A glutamate on a β-strand, flanked in sequence by a phenylalanine and a cysteine, lay at the centre of the site on the target, the ribonucleoside-diphosphate reductase alpha chain of Bradyrhizobium. The binder was an antibody Fv.

Target sequence: MTRQRLPNKRLSIAFSFECEGFRYRATASRFADGRLAEIFLDTDKLDTPLQQNAETAAVLVSLLLQHGVDVGTIRHSIRGPIAIAIDLAEAP

Starting design: VH: QVQLQQSGAELVKPGASVKLSCKASGYTFTKSSINWVRQRPEQGLEWIGWIYPKSGKTQYNEKFKGKATLTTDTSSSTAYMQLSRLTSEDSAVYFCARTDPTLGLKYWGQGTLVTVSA VL: DIVMTQSPATLSVTPGDRVSLSCRASQSINGNVHWYQQKSHESPRLLIKYAYRLESGIPSRFSGSGSGSDFTLSINSVEPEDVGVYYCQNTEGIPYTFGAGTKLELK

Here is the predicted structure of the unmutated complex.
Amino acid sequence: MTRQRLPNKRLSIAFSFECEGFRYRATASRFADGRLAEIFLDTDKLDTPLQQNAETAAVLVSLLLQHGVDVGTIRHSIRGPIAIAIDLAEAP
Amino acid sequence: QVQLQQSGAELVKPGASVKLSCKASGYTFTKSSINWVRQRPEQGLEWIGWIYPKSGKTQYNEKFKGKATLTTDTSSSTAYMQLSRLTSEDSAVYFCARTDPTLGLKYWGQGTLVTVSA
Amino acid sequence: DIVMTQSPATLSVTPGDRVSLSCRASQSINGNVHWYQQKSHESPRLLIKYAYRLESGIPSRFSGSGSGSDFTLSINSVEPEDVGVYYCQNTEGIPYTFGAGTKLELK
């Protein structure tokens, strides 16, 4: 099983959302075939446990996506702000 | 069905305070923020602030700090806004609205008219 | 504060017209803009979120476009029930400012 990495130059979208009274900012990037490949997740306050948890969740999801795990499978296994970010990134 | 039911119209004198209510039903009240928006006669919409019911966390438009105070009562699924030291400039319709995760306001109350008469 | 400038202030149309309403932010807001319709004596109604995503239940004649600081709401064939005021709203930064609105009216 081989990790599929993104090219250095890539298409991405950035959006803000609310989860549990906190504001998050997500950046989502895709492979050439349009599948979600990477997601970053940040909060308004960079030096907090909330920020660290958001970053960690985003890194783990991105690694799964880049190792070929289906986004639907990931989505059904998780909760919280990273799940909302995936839902919003995958919405038409 | 998500519903936000606001309290009835208020007629108040300058200098008084008023407390408006917004009762939520059809969803888990603590799951999303309640926003308040002002609309003065023949004017547009002004965002006042939001409150997250679970924690009581608030964010205000600086313009309304000291004028508006947002609170909630989670046991009754009701959000409140107190407006202090009213003047005729505070005469308006006040809406409550539930934040969608996108930060858009999908569900709105019917509005409460506040009239401040000298 | 991020200022949202809407133009025109009033737009007079005939049913069937294709119309475009402009909303310009004073700085880039990365698509964090939402559009609302407010009919007379009603609460605002969310039409479009994130610049282009049509809210469920909104007719497909409505669409949104734009990015950065320049955004457009389009109605490809105006119907009589579309009369009202249209607002854009910034949610990139606090305060979540609205534009002054564009009034859509029939000739």

All structures and outcomes were model predictions, and none was tested experimentally. Binder residues carry the prefix H: (heavy chain) or L: (light chain), target residues carry none, and numbering is sequential along each chain. Initially, the heavy chain covered that glutamate, E18, and the loop at E20 and G21, while the light chain met F15, S16, R23, R25 and L88. Each variant was built on and compared with the incumbent, the best design so far.

Variant 1 was H:P101R + L:G31L. In CDR-H3, H:P101 had shared a main-chain hydrogen bond with E18, whereas L:G31 in CDR-L1 had no lasting contact. The pair yielded a binder predicted to grip the target more firmly, and it became the incumbent. H:R101 kept the bond and lay against I84, while L:L31 met I13 and bonded backbone to backbone with A14. L:N30 also reached A14, although H:T99 stopped packing against E18. Either larger side chain may have helped by covering nonpolar surface.

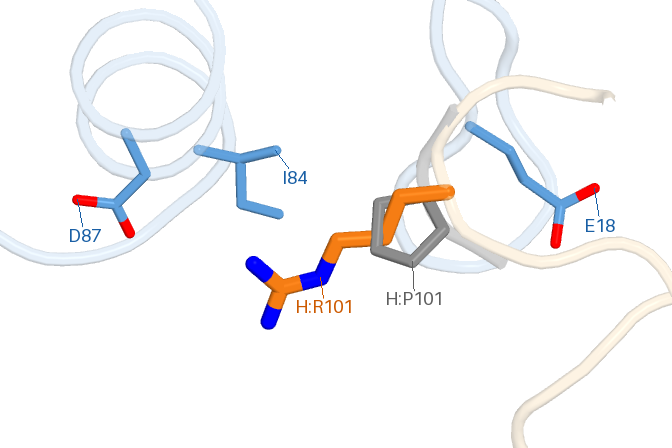
H:P101R is shown with E18, I84 and D87, with the old side chain in gray, the new one in orange and target residues in blue. The close-ups each come from a single predicted structure, whose polar contacts are dashed; the discussion ignores those that don't recur across predictions.

Variant 2 was H:S33F + L:Y96T. H:S33 in CDR-H1 had hydrogen-bonded to E18 through both backbone and side chain, and L:Y96 in CDR-L3 had grazed R23. The predicted outcome was much looser binding, and the incumbent stayed. The variant could not be placed reliably on the target. Phenylalanine lacks the hydroxyl that suited the glutamate and may have crowded it, but the lost tyrosine could also have mattered.

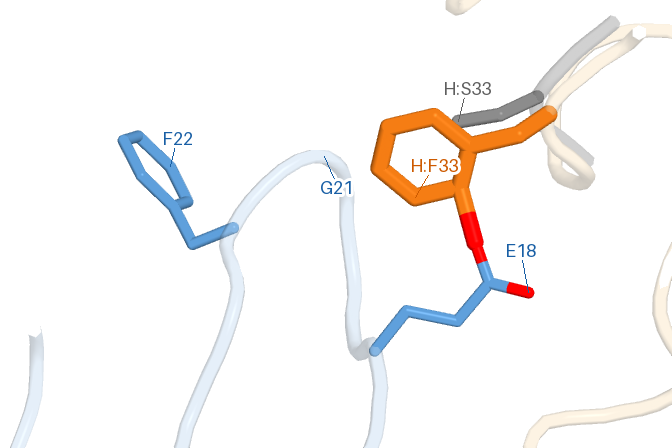
H:S33F is shown with target residues E18, G21 and F22.

Variant 3, L:Y50M + L:R53Y, altered CDR-L2. L:Y50 had rested on F15 and bonded to the S16 backbone, and L:R53 had bonded to the L88 backbone. If made, these substitutions would be expected to compromise binding severely, and they were dropped. No dependable bound arrangement emerged. Methionine offers neither ring nor hydroxyl, and tyrosine lacks arginine's flexible reach, so either could have removed an anchor.

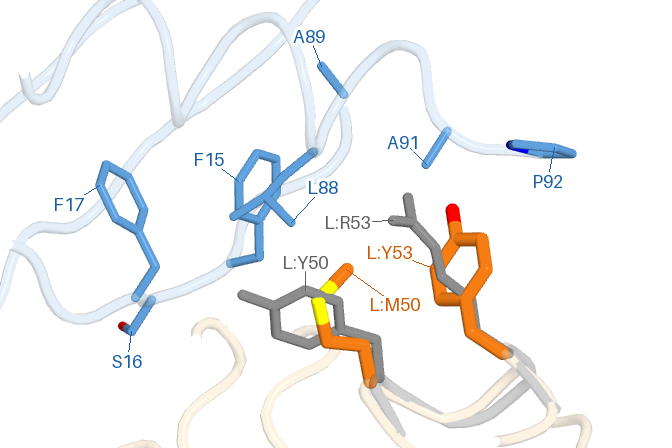
L:Y50M + L:R53Y is laid onto the earlier design's pose, near target residues F15, S16, L88 and P92.

Variant 4 was H:L105F + L:N32D. H:L105 in CDR-H3 had no regular partner on the target, while L:N32 in CDR-L1 had touched F15 and S16 and bonded to the S16 backbone. With this pair, the design ranked above the incumbent in predicted binding and replaced it. L:D32 kept those contacts and added a hydrogen bond to S16, plausibly because a carboxylate accepts readily from a serine hydroxyl. Elsewhere, H:Y52 bonded to E20, L:Y50 reached L88 and L:E92 formed a salt bridge with R25. H:F105 stayed off the target, though an indirect contribution remained possible.

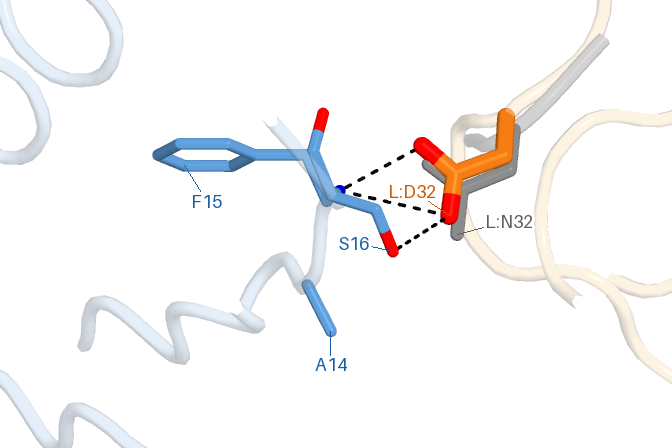
L:N32D is shown with target residues A14, F15 and S16.

Variant 5 was L:R53N + L:G93P. L:R53 had held the L88 backbone, and L:G93 in CDR-L3 had brushed R23. Relative to the incumbent, the pair was predicted to disfavor complex formation and was not kept. L:N53 only skimmed A91 and P92, and L:P93 made no stable contact. L:E92 traded its salt bridge with R25 for one with R23 and lost its backbone bond to R23. Asparagine was probably too short to reach L88, and proline may have strained its loop.

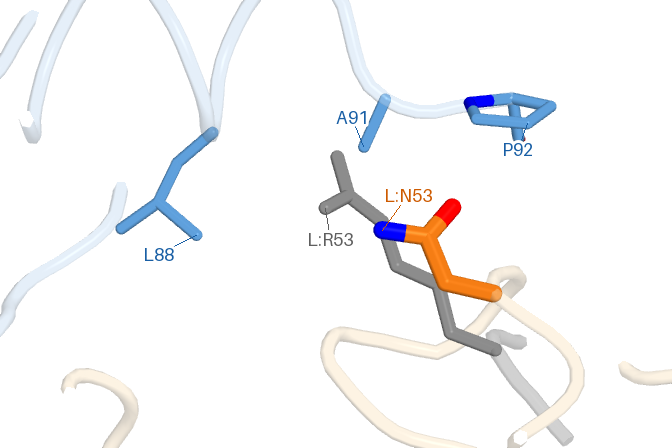
L:R53N is shown with target residues L88, A91 and P92.

Variant 6, H:D100Y, replaced a CDR-H3 aspartate that had no persistent target contact. The computed effect on binding was positive, and the substitution was carried forward. The tyrosine only grazed E18, but H:T102 now met L88 and L:I94 met R23. L:Y50 left L88, and H:R101 came near the similarly charged R75. Removing a negative charge near E18, or resettling the loop, could have accounted for the gain.

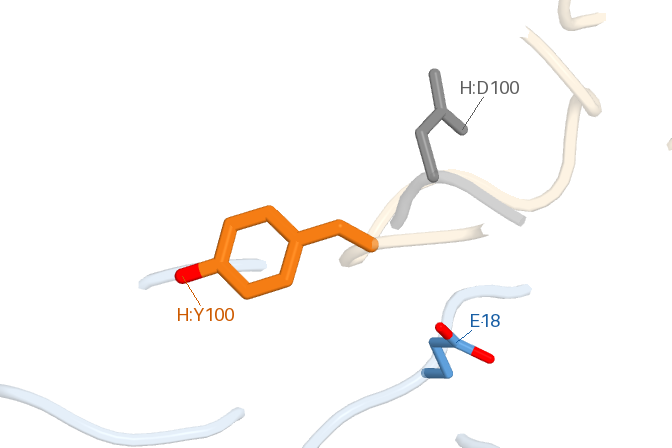
H:D100Y is shown with target residue E18.

Variant 7, H:K31R, changed a CDR-H1 lysine that had not steadily engaged the target. It yielded a binder expected to grip about as firmly as the incumbent, which was retained. H:R31 formed a salt bridge with E20, and H:R101 no longer sat close to R75. The cost of stripping water from the paired charges may have offset their attraction.

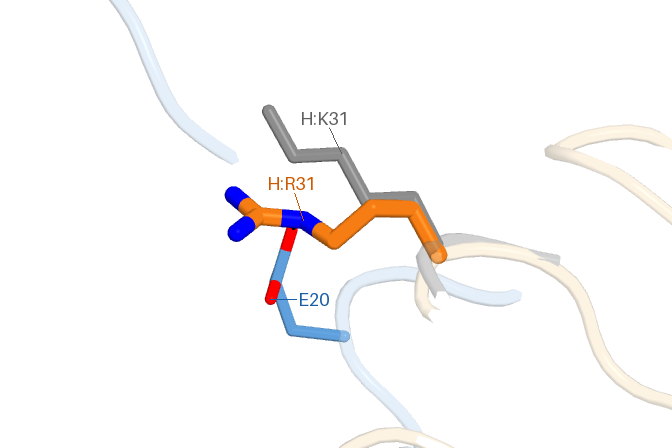
H:K31R is shown with target residue E20.

Variant 8 was L:L31N + L:Y50E. L:L31 had covered I13 and bonded to the A14 backbone, while L:Y50 had engaged F15 and the S16 backbone. Modelled binding came out far looser, and the pair was discarded. No reliable complex was obtained. Both substitutions put smaller or more polar groups beside hydrophobic target residues, which probably suited I13 and F15 poorly.

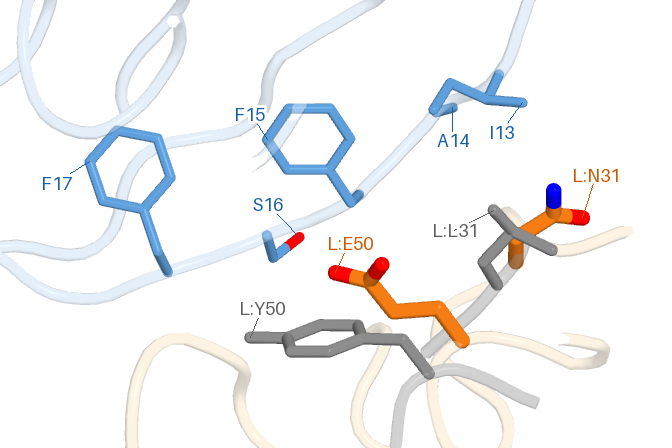
L:L31N + L:Y50E is shown with the target stretch from I13 to F17.

Variant 9, L:Y52R, replaced a CDR-L2 tyrosine in marginal contact with I13. If made, it would be expected to leave binding essentially untouched, so the incumbent stood. The arginine found no steady partner, suggesting that this peripheral position contributed little.

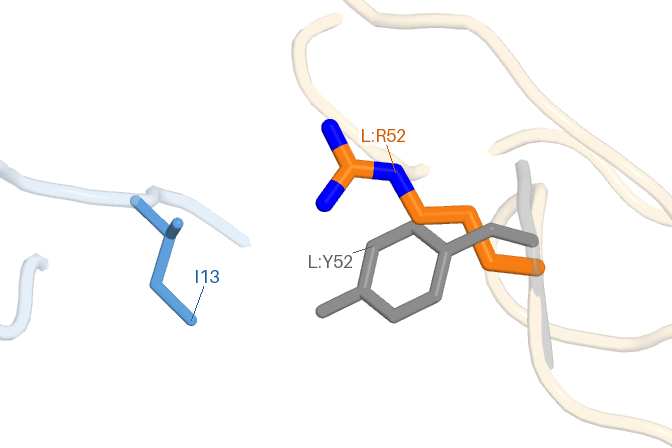
L:Y52R is shown with target residue I13.

Variant 10 was L:I29V + L:I94Y. L:I29 in CDR-L1 had no sustained contact, and L:I94 in CDR-L3 had leaned on R23. With these substitutions, the design ranked alongside the incumbent in predicted binding and was not adopted. L:Y94 still lay against R23, the H:Y100 backbone gained a bond to E18, and L:Y96 lost one to R23. These changes may have roughly cancelled.

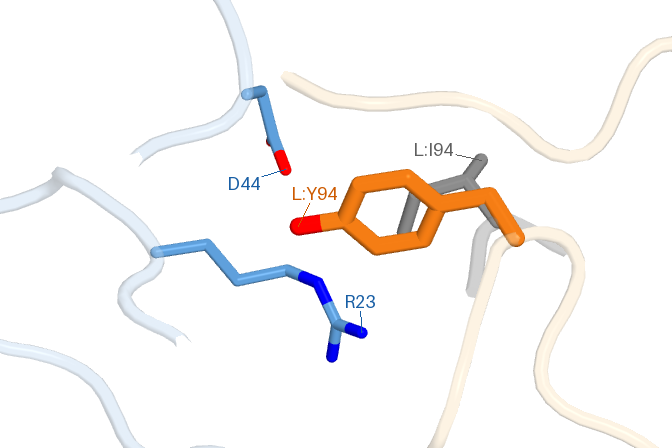
L:I94Y is shown with target residues R23 and D44.

Variant 11 carried L:I29V alone, shortening the same noncontacting isoleucine. Relative to the incumbent, it left modelled complex formation about the same and was set aside. Valine likewise stayed off the target, and the proximity of H:R101 to R75 disappeared. Together with variant 10, this implied that L:I94Y was also close to neutral.

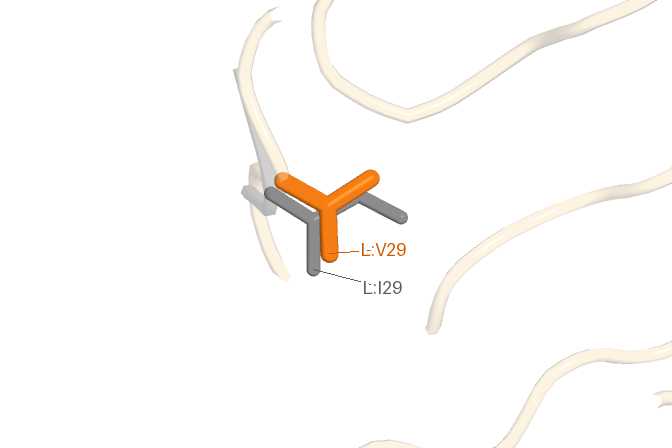
L:I29V is shown, with no target residue near enough to draw.

Variant 12, H:K106D, reversed the charge of a CDR-H3 residue with no consistent target contact. Its predicted effect on binding was neutral, and the incumbent remained. The aspartate gained no partner, and L:I94 lost its contact with R23. The charge was probably too remote from the target to matter.

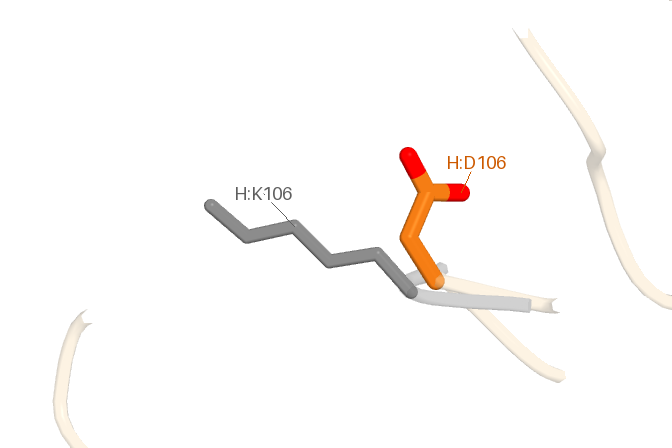
H:K106D is shown, with no target residue within drawing range.

Variant 13 was H:R101Y + L:D32N. H:R101 had bonded to the E18 backbone, touched I84 and sat near R75, while L:D32 had engaged F15 and S16. The pair yielded a binder predicted to grip far less firmly and was rejected. H:Y101 kept the E18 and I84 contacts and added C19. L:N32 retained F15 and the S16 backbone bond but lost its other contacts with S16, and L:I94 left R23. The result agreed with variant 4 in suggesting a preference for aspartate, although neither variant isolated it, and the contacts did not fully explain so large a drop.

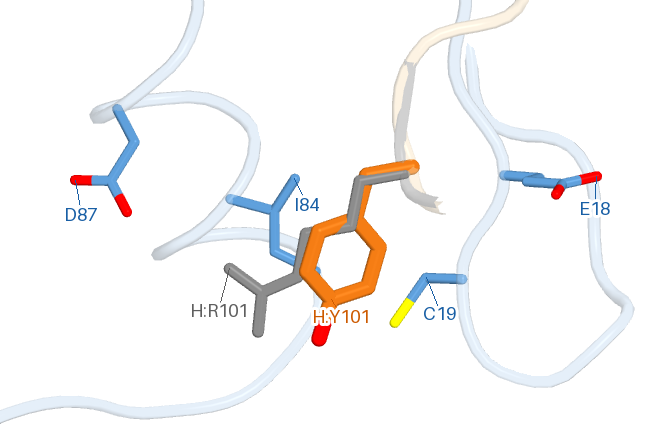
H:R101Y is shown with target residues E18, C19, I84 and D87.

Variant 14 was H:T99N + L:R53Y. H:T99 in CDR-H3 had hydrogen-bonded to E18, and L:R53 to the L88 backbone. The computed outcome was looser binding, leaving the incumbent in place. H:N99 preserved the E18 bond, whereas L:Y53 gave up L88 and settled against P92. Bonds from H:Y52 to E20 and from H:K57 to the G21 backbone vanished, as did the approach of H:R101 to R75. As in variants 3 and 5, losing L:R53 may have been costly, since arginine suits the free carbonyls near a helix end.

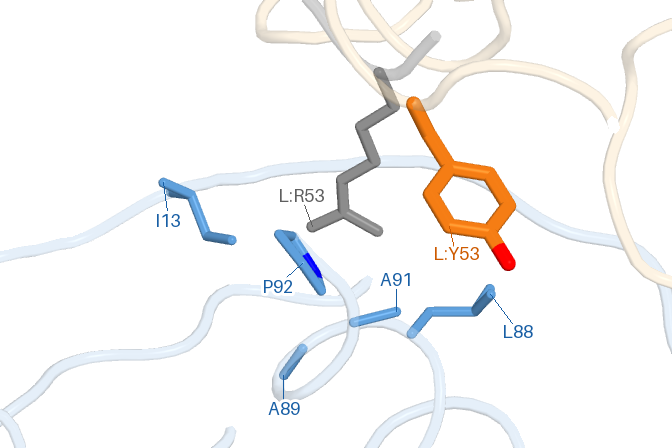
L:R53Y is shown with target residues I13, L88, A89, A91 and P92.

Variant 15 was H:Y52L + H:L103Y. H:Y52 in CDR-H2 had covered E20 and G21 and bonded to E20, and H:L103 in CDR-H3 had lain across S16, F17 and E18. If made, the pair would be expected to impair binding greatly, and it was not retained. H:L52 touched only G21, while H:Y103 kept the strand contacts and added R23. H:K54 lost its salt bridge with E20, and H:K57 its bond to G21. At E18, H:T99 went from bonding to packing and H:S33 gained a backbone bond. A weakened hold on the E20 loop was a plausible cause, though the added bulk of H:Y103 could not be excluded.

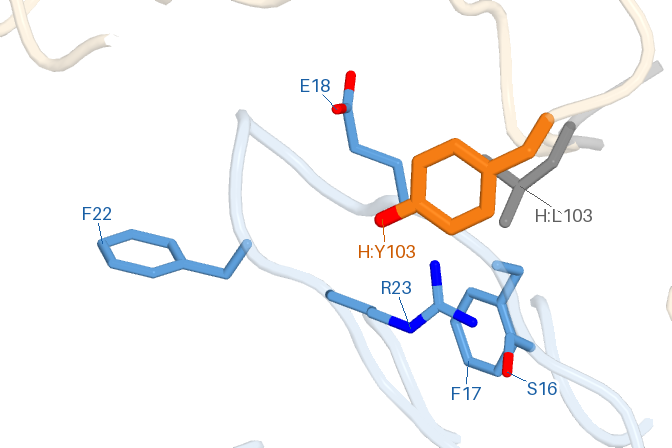
H:L103Y is shown with target residues S16, F17, E18, F22 and R23.

The best design overall was variant 6, which carried H:D100Y + H:P101R + H:L105F + L:G31L + L:N32D. It was predicted to bind far better than the start, with a confidently modelled interface.

Final design: VH: QVQLQQSGAELVKPGASVKLSCKASGYTFTKSSINWVRQRPEQGLEWIGWIYPKSGKTQYNEKFKGKATLTTDTSSSTAYMQLSRLTSEDSAVYFCARTYRTLGFKYWGQGTLVTVSA VL: DIVMTQSPATLSVTPGDRVSLSCRASQSINLDVHWYQQKSHESPRLLIKYAYRLESGIPSRFSGSGSGSDFTLSINSVEPEDVGVYYCQNTEGIPYTFGAGTKLELK

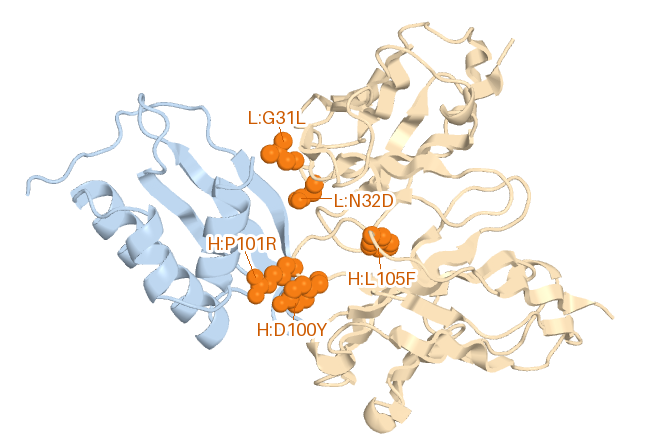
The whole final complex is shown with the target in pale blue, the binder in pale orange and side chains that differ from the start as orange spheres.

Overall, the predictions favored a binder that followed the strand from I13 to E18, hydrogen-bonding to its backbone while covering its nonpolar side chains. In the light chain, this meant a hydrophobic residue at L:31, a carboxylate at L:32 for S16, a tyrosine at L:50 over F15 and an arginine at L:53 reaching the L88 backbone. In the heavy chain, it meant small hydrogen-bond donors at H:33 and H:99 for E18, tyrosine rather than aspartate at H:100, arginine at H:101 against I84 and leucine at H:103 across the strand. H:Y52, H:K54 and H:K57 held the E20 and G21 loop, while CDR-L3 held R23. Apart from H:100, these preferences were inferred from paired substitutions or contacts alone.

The substitutions tried at H:31, H:106, L:29, L:52 and L:94 offered no clear predicted gain. The predictions argued against combinations that put bulk at H:33, placed polar groups against I13 and F15, or removed H:Y52, L:D32, L:Y50 or L:R53.